Mutating a minibinder against a DUF3805 protein

The target is a DUF3805 domain-containing protein from an Acidobacteriota bacterium, or possibly one domain of it.

Target sequence: MKRSWFMTSCLIVYSFAGYTVSSWCIFTDRELNYQLEYPCSWQVEDHTRKKGMIRADLSHSSMGFQIRQYAKNRSLESFALRYVEKFKQDMETHWKGKMEFLSASCEQNRYWAHLRLKRADGQIWDFWEYIFADHNNFVAFQCGAPYNETQDAENVFEQIANSFQFL

Starting binder, 89 residues: MPDLEDVDDLEPLALVRVSADREVDEDDLSSSREDLSREDAVDLARAAVEEARERGGPAALRADGFYVRAYPDRDVFGLPFYVVEIYRA

The two are predicted to dock like this:
């Protein structure tokens, strides 16, 4: 009985130099008083003119980046651990997959995590969570890209996150 | 049910965002005002999300001087959520 199906695992490796950002644009949230920089070529849906949890959705190709706000009712680390665990469960449930927690760090006002989802359809996606806190709010970045774009996507997302500052 | 369009310019007392497959809790609040407790906001949001799930679409309810609406949304990754807005009626 023949049972083997070899899915062609095409490890898609960029044959060019890595993704290069030609210019950076400023995103400002005047309601929550923060700013960040993002690649000017990205699509931006800016929702900051209304009070609300949904601040922005940014995208370029298969890279997605969203900004959400939550009321601060506990420490950053306590919130972040719950938030990331909920994200893991939601993604595993929706995509019928398994998500691995790869690494994380937590500082006084910044949490970061890197997760990997293997979907039931065989797709692999990387996600990065960045959570910033001030006195009243959490500002959460949820970023994602296919694993074959991980190095370029991680570099861009980290540059965006490192540009974040409360005003 | 009030016209959903009539509340678009109003400032909500509380906002909740929750994955479509989970129960609402206090960590799902994006904001709340002092005149509505976090526990009450969660309770109202749970009721509205339950109605939205049963309808398979947007839902609204009135309770104890509040107007609550829930609607489905998707994030940039396609994950389904409910967004809940609570207003003083």
């Amino acid at each position: 009985m023949k049972r083997s199906w070899f899915m062609t695992s095409c490890l898609i490796v960029y044959s060019f130099a890595g993704y290069t950002v030609s210019s950076w644009c400023i995103f400002t949230d005047r309601e929550l008083n923060y700013q960040l920089e993002y690649p000017c070529s990205w699509q931006v849906e800016d929702h900051t003119r209304k009070k609300g949890m949904i601040r922005a959705d940014l995208s370029h190709s298969s890279m997605g980046f969203q900004i959400r706000q939550y009321a601060k009712n506990r420490s950053l680390e306590s919130f972040a651990l719950r938030y990331v665990e909920k994200f893991k469960q939601d993604m595993e449930t929706h995509w019928k997959g398994k998500m691995e927690f790869l690494s994380a760090s937590c500082e006084q006002n910044r949490y970061w995590a890197h997760l990997r989802l293997k979907r039931a359809d065989g797709q692999i996606w990387d996600f990065w969570e960045y959570i910033f806190a001030d006195h009243n709010n959490f500002v959460a970045f949820q970023c994602g890209a296919p694993y074959n774009e991980t190095q370029d996507a991680e570099n861009v997302f980290e540059q965006i996150a490192n540009s974040f500052q409360f005003l | 049910m009030p016209d959903l369009e009539d509340v678009d310019d109003l400032e909500p007392l509380a906002l909740v965002r929750v994955s479509a497959d989970r129960e609402v809790d206090e960590d799902d609040l994006s904001s709340s005002r002092e005149d509505l407790s976090r526990e009450d906001a969660v309770d109202l949001a749970r009721a509205a999300v339950e109605e939205a799930r049963e309808r398979g679409g947007p839902a609204a309810l009135r309770a104890d001087g509040f107007y609550v609406r829930a609607y489905p949304d998707r994030d940039v990754f396609g994950l389904p959520f409910y967004v809940v807005e609570i207003y003083r009626a």

The site spans target strands bearing M53, Q66, A71 and F127, helices bearing K51, R82, K86, D90 and H94, and a loop around N73. Nothing is measured in a lab: all structures and effects are computed. Each design mutates the incumbent, the best binder so far, and is compared with it.

The first design changes R to P at position 22 and D to E at 28, loop residues that form salt bridges with target D90 and K86, respectively. Predicted affinity decreases sharply. E28 keeps its bridge but lies near the like charge of target D90, while P22 has no steady contact. Losing arginine's charge pairing may contribute.

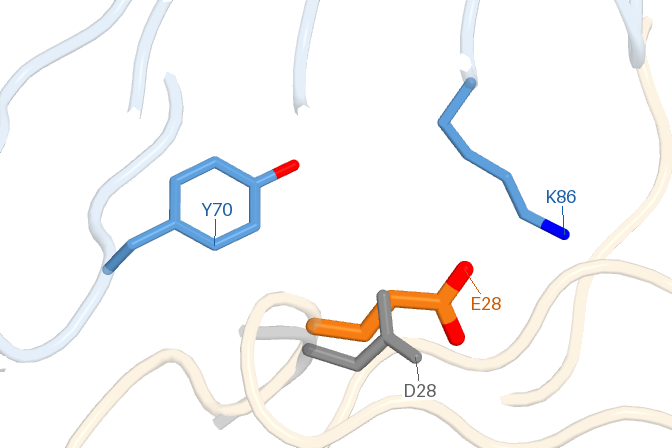
D to E at position 28 beside target Y70 and K86, with the old side chain gray, the new one orange and target residues blue. Throughout, dashed lines are the polar contacts of just the one model drawn; the description keeps to bonds found in a majority of the models.

Next come L to I at position 29, S to A at 30 and P to A at 80. Binder L29 and S30 pair backbones with target A71, S30 also touches target M53 and Q69, and P80 rests on target H94. The modelled interface improves, and this design becomes the incumbent. The A71 pairing survives, A80 leaves H94, and the binder's backbone at 7, 8 and 10 gains hydrogen bonds to target K51. The binder may sit better overall, though no single mutation can be credited.

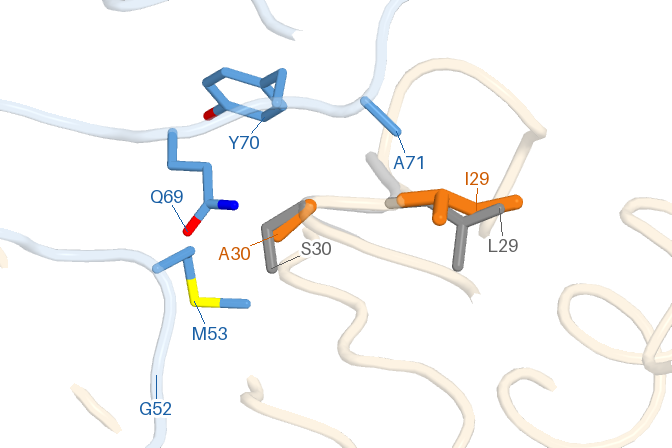
S to A at position 30 and L to I at 29, with target M53, Q69 and A71.

The third design changes P to F at position 12, which lies against target K51, and A back to P at 80, which lacks a steady contact. It is predicted to bind more weakly. F12 still touches K51 and P80 regains target H94, but the new backbone bonds to K51 vanish, a possible cause.

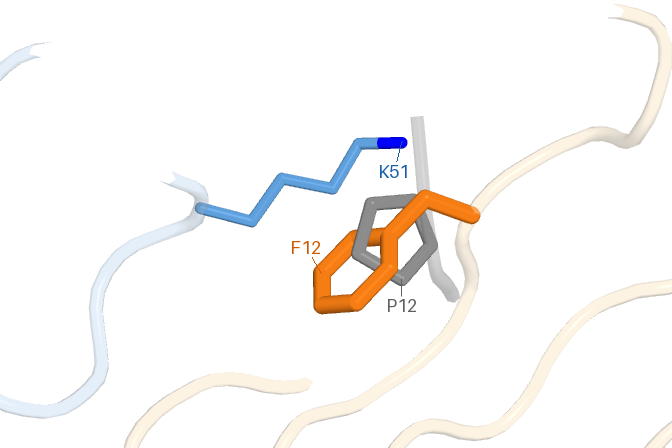
P to F at position 12, with target K51.

Another design changes R to F at position 17 and R to S at 22. Binder R17 touches target M53 and I54, near the like charge of R68, while R22 engages target K86, Q89 and D90. The pair is predicted to be deleterious. F17 adds packing on target R68 and Y70, but S22 keeps only a hydrogen bond to D90. Serine probably lacks the reach and charge to replace arginine.

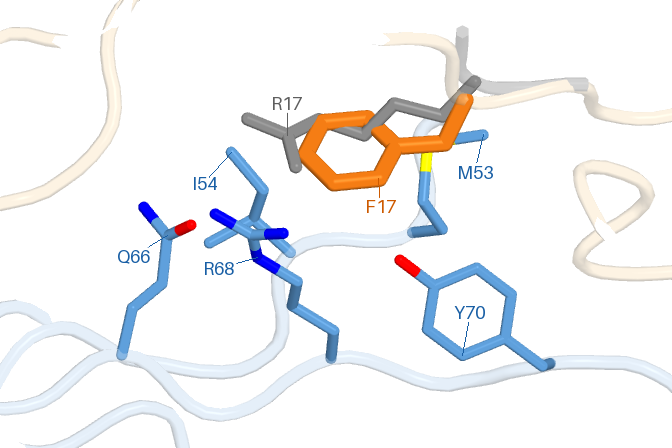
R to F at position 17, with target M53, I54, R68 and Y70.

The fifth design combines E to M at position 11, I to Q at 29 and F to M at 81. Binder E11 has no steady partner, I29 pairs with target A71, and F81 grazes target R68. The modelled interface deteriorates. Q29 keeps the backbone pairing and neither methionine finds a contact. Binder R22 loses its hydrogen bonds to target K86 and Q89, suggesting an indirect effect.

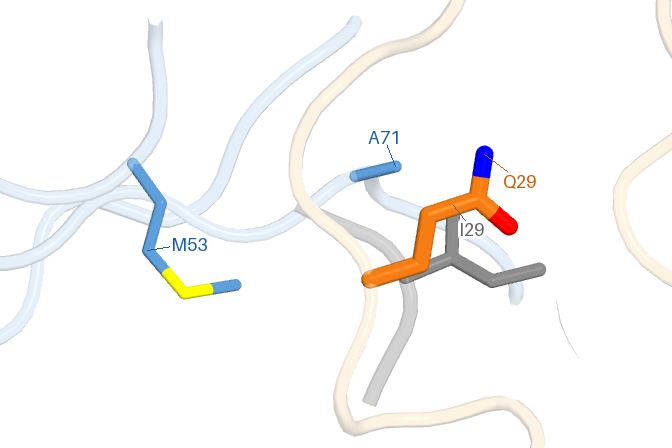
I to Q at position 29, with target M53 and A71.

P to F at position 12, against target K51, returns with D to G at 64, a loop position without steady contact. The combination is predicted to be neutral, so the incumbent stays. F12 touches K51, while binder positions 8 and 10 lose their bonds to it. This hints that restoring P80 hurt the third design, unless G64 compensates here.

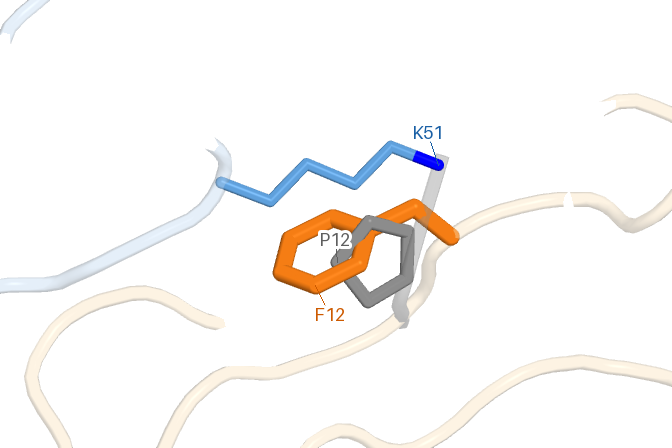
P to F at position 12, next to target K51.

The seventh design changes V to L at position 16, R to S at 22 and E to P at 34. Binder V16 brushes target M53, R22 holds target K86, Q89 and D90, and E34 has no steady partner. Predicted affinity decreases. Contacts at 16 and 34 are unchanged, while S22 scarcely reaches D90, again pointing to the value of arginine.

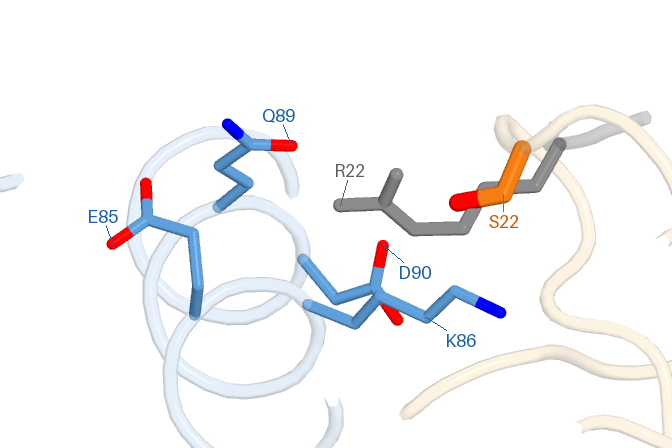
R to S at position 22, with target K86, Q89 and D90.

Then come D to E at position 8, D to Q at 25 and V to P at 83. The backbone of binder D8 bonds to target K51, D25 bridges target R82 and K86, and V83 makes no steady contact. The modelled interface deteriorates greatly, leaving no reliable placement from which to read contacts. Glutamine removes a complementary charge, and proline may disrupt its strand.

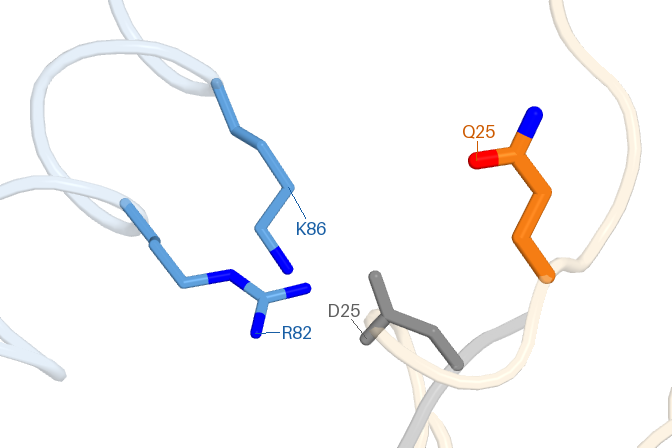
D to Q at position 25, with target R82 and K86.

The ninth design changes D to I at position 8, I to F at 29 and E to R at 85. The old residues bond to target K51, pair with A71 and graze K51, respectively. This binder is predicted to bind more weakly. F29 preserves the pairing, but the backbone bonds to K51 disappear. Removing acids and adding arginine may suit that lysine poorly.

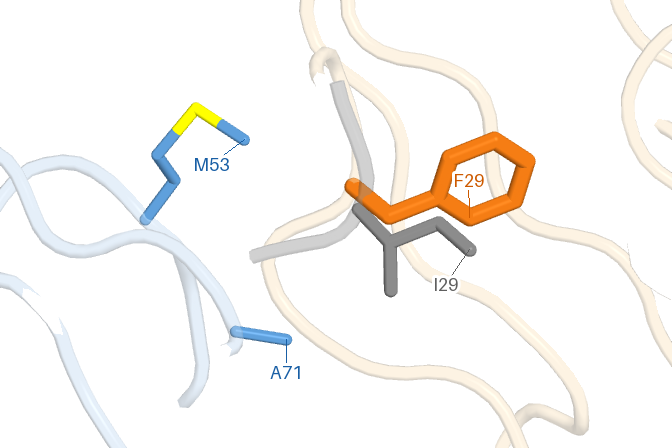
I to F at position 29, with target M53 and A71.

The tenth design brings L to D at position 10, D to L at 27 and R to K at 74. Binder L10 bonds through its backbone to target K51, D27 bridges target R74 and R82 and touches F79, and the binder's own R74 brushes target H94. Predicted affinity decreases steeply, and the binder's position becomes uncertain. Leucine cannot pair with the target's arginines, a plausible cause.

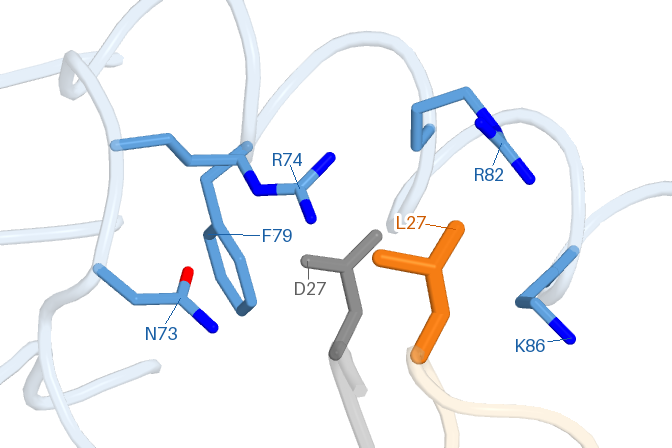
D to L at position 27, with target R74, F79 and R82.

Next are S to H at position 31, F to I at 77 and F to L at 81. Binder S31 grazes target Q69 and A71, F81 grazes target R68, and F77 nestles against target G64, F127 and Q142 to G144. The set is predicted to be strongly deleterious. H31 remains marginal, L81 has no steady contact, and I77 reaches only target M91 and F127. A flat ring probably fits over the glycines better than a branched chain.

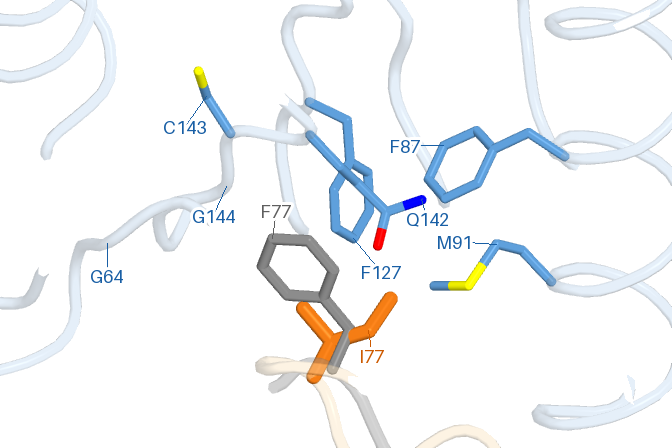
F to I at position 77, with target G64, M91, F127 and Q142 to G144.

The twelfth design changes V to L at position 16, S to N at 19 and A to E at 30. Binder V16 brushes target M53, S19 hydrogen-bonds to target D90, and A30 touches M53 while pairing with target A71. It is predicted to bind far more weakly, with no dependable arrangement. Larger side chains at 19 or 30 may crowd the interface.

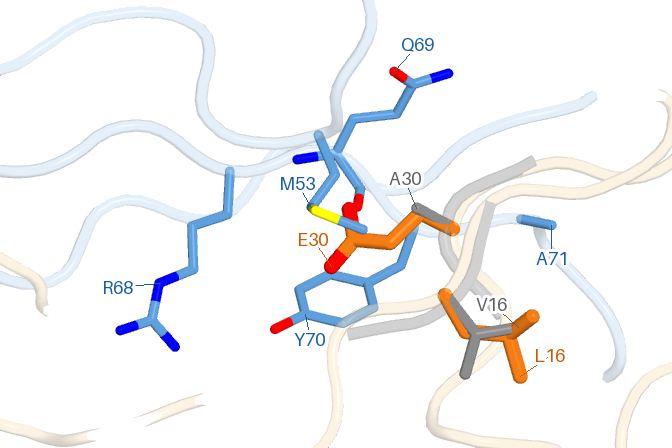
A to E at position 30 and V to L at 16, laid onto the incumbent's pose near target M53, Q69 and A71.

D to E at position 43, in a helix, comes with L to V at 61, in a strand. Neither old residue steadily touches the target. Predicted affinity increases, making this the incumbent. The new residues make no steady contact either, and binder D8 loses its bond to target K51. The contacts do not explain the gain.

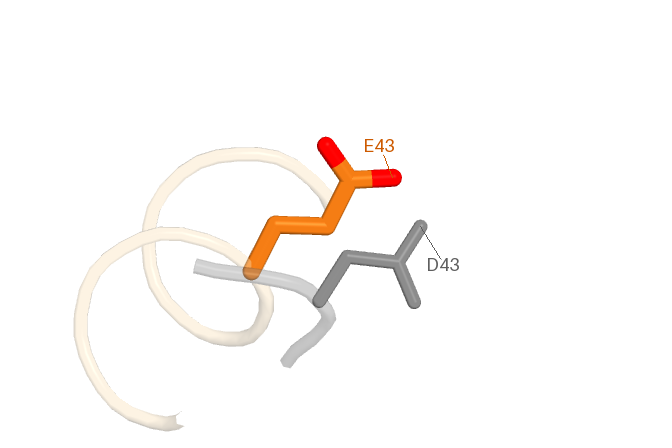
D to E at position 43, with no target residue close enough to draw.

The fourteenth design changes E to D at position 26, A to V at 30 and D to S at 75. Binder E26 grazes target N73, A30 meets target Q69 and A71, and D75 hydrogen-bonds to target Q66. The modelled interface deteriorates markedly. D26 stays peripheral and V30 adds target M53, but S75 hardly reaches Q66, and binder V76 loses its bond to it too. The loop carrying F77 may have loosened.

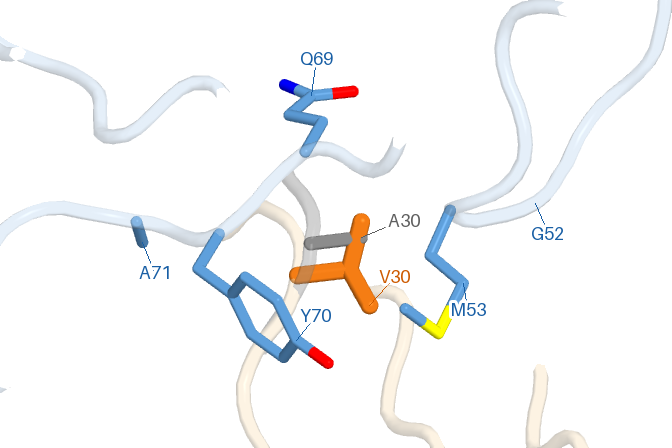
A to V at position 30, with target M53, Q69 and A71.

Then come D to S at position 25, R to P at 74 and L to Y at 79. Binder D25 bridges target R82 and K86, R74 bonds through its backbone to target R55, and L79 lies against target F87, D90, M91 and H94. Predicted affinity decreases drastically, and no trustworthy complex emerges. Lost charge, a strand proline or an oversized tyrosine could each be responsible.

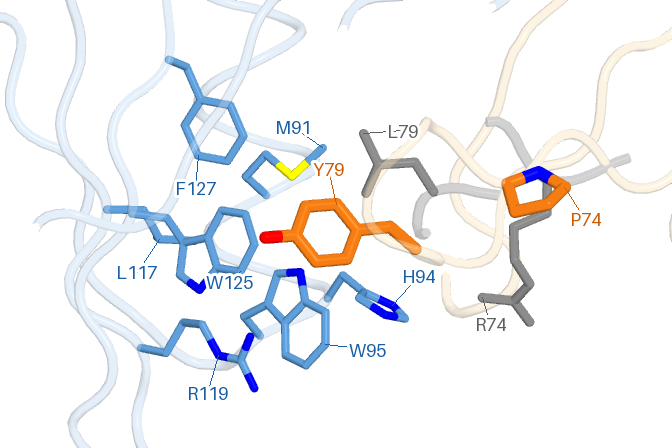
L to Y at position 79 and R to P at 74, with target M91, H94, W95 and F127.

The sixteenth design changes D to E at position 8, which brushes target K50, and V to M at 83, which rests on target K51. The pair is predicted to be deleterious. Neither replacement keeps steady contact, and binder D75 and V76 lose their hydrogen bonds to target Q66, suggesting a shift that spreads along the interface.

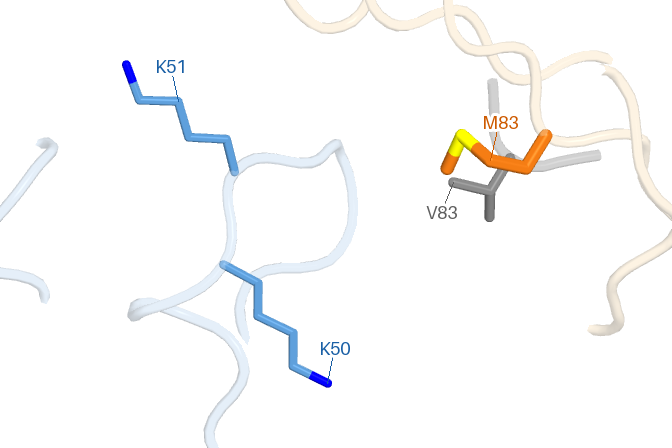
V to M at position 83, with target K50 and K51.

The thirteenth design is the best overall, carrying I29, A30, E43, V61 and A80. Its modelled interface is confident and far better than the starting one.

Final sequence: MPDLEDVDDLEPLALVRVSADREVDEDDIASSREDLSREDAVELARAAVEEARERGGPAAVRADGFYVRAYPDRDVFGLAFYVVEIYRA

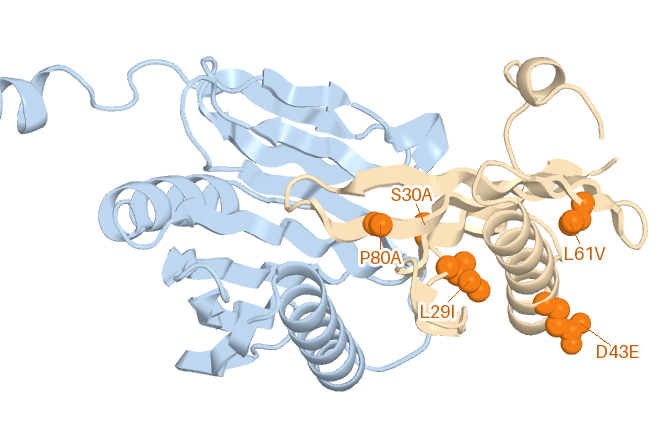
The final complex, with the target pale blue, the binder pale orange and side chains that differ from the start as orange spheres.

Although grouped mutations leave individual roles uncertain, the predictions favor an aromatic ring at binder position 77, against target G64, F127 and Q142 to G144, with leucine at 79 against F87, M91 and H94. They favor acids at binder positions 25 and 27 for the target's R74, R82 and K86, and arginine at 22 and serine at 19 for its D90. Aspartate at 75 meets target Q66, while the backbone at 29 and 30 pairs with target A71, preferably with a small side chain at 30. They disfavor removing those charges, replacing the ring, enlarging positions 19, 30 or 79, and putting proline at strand positions 74 or 83.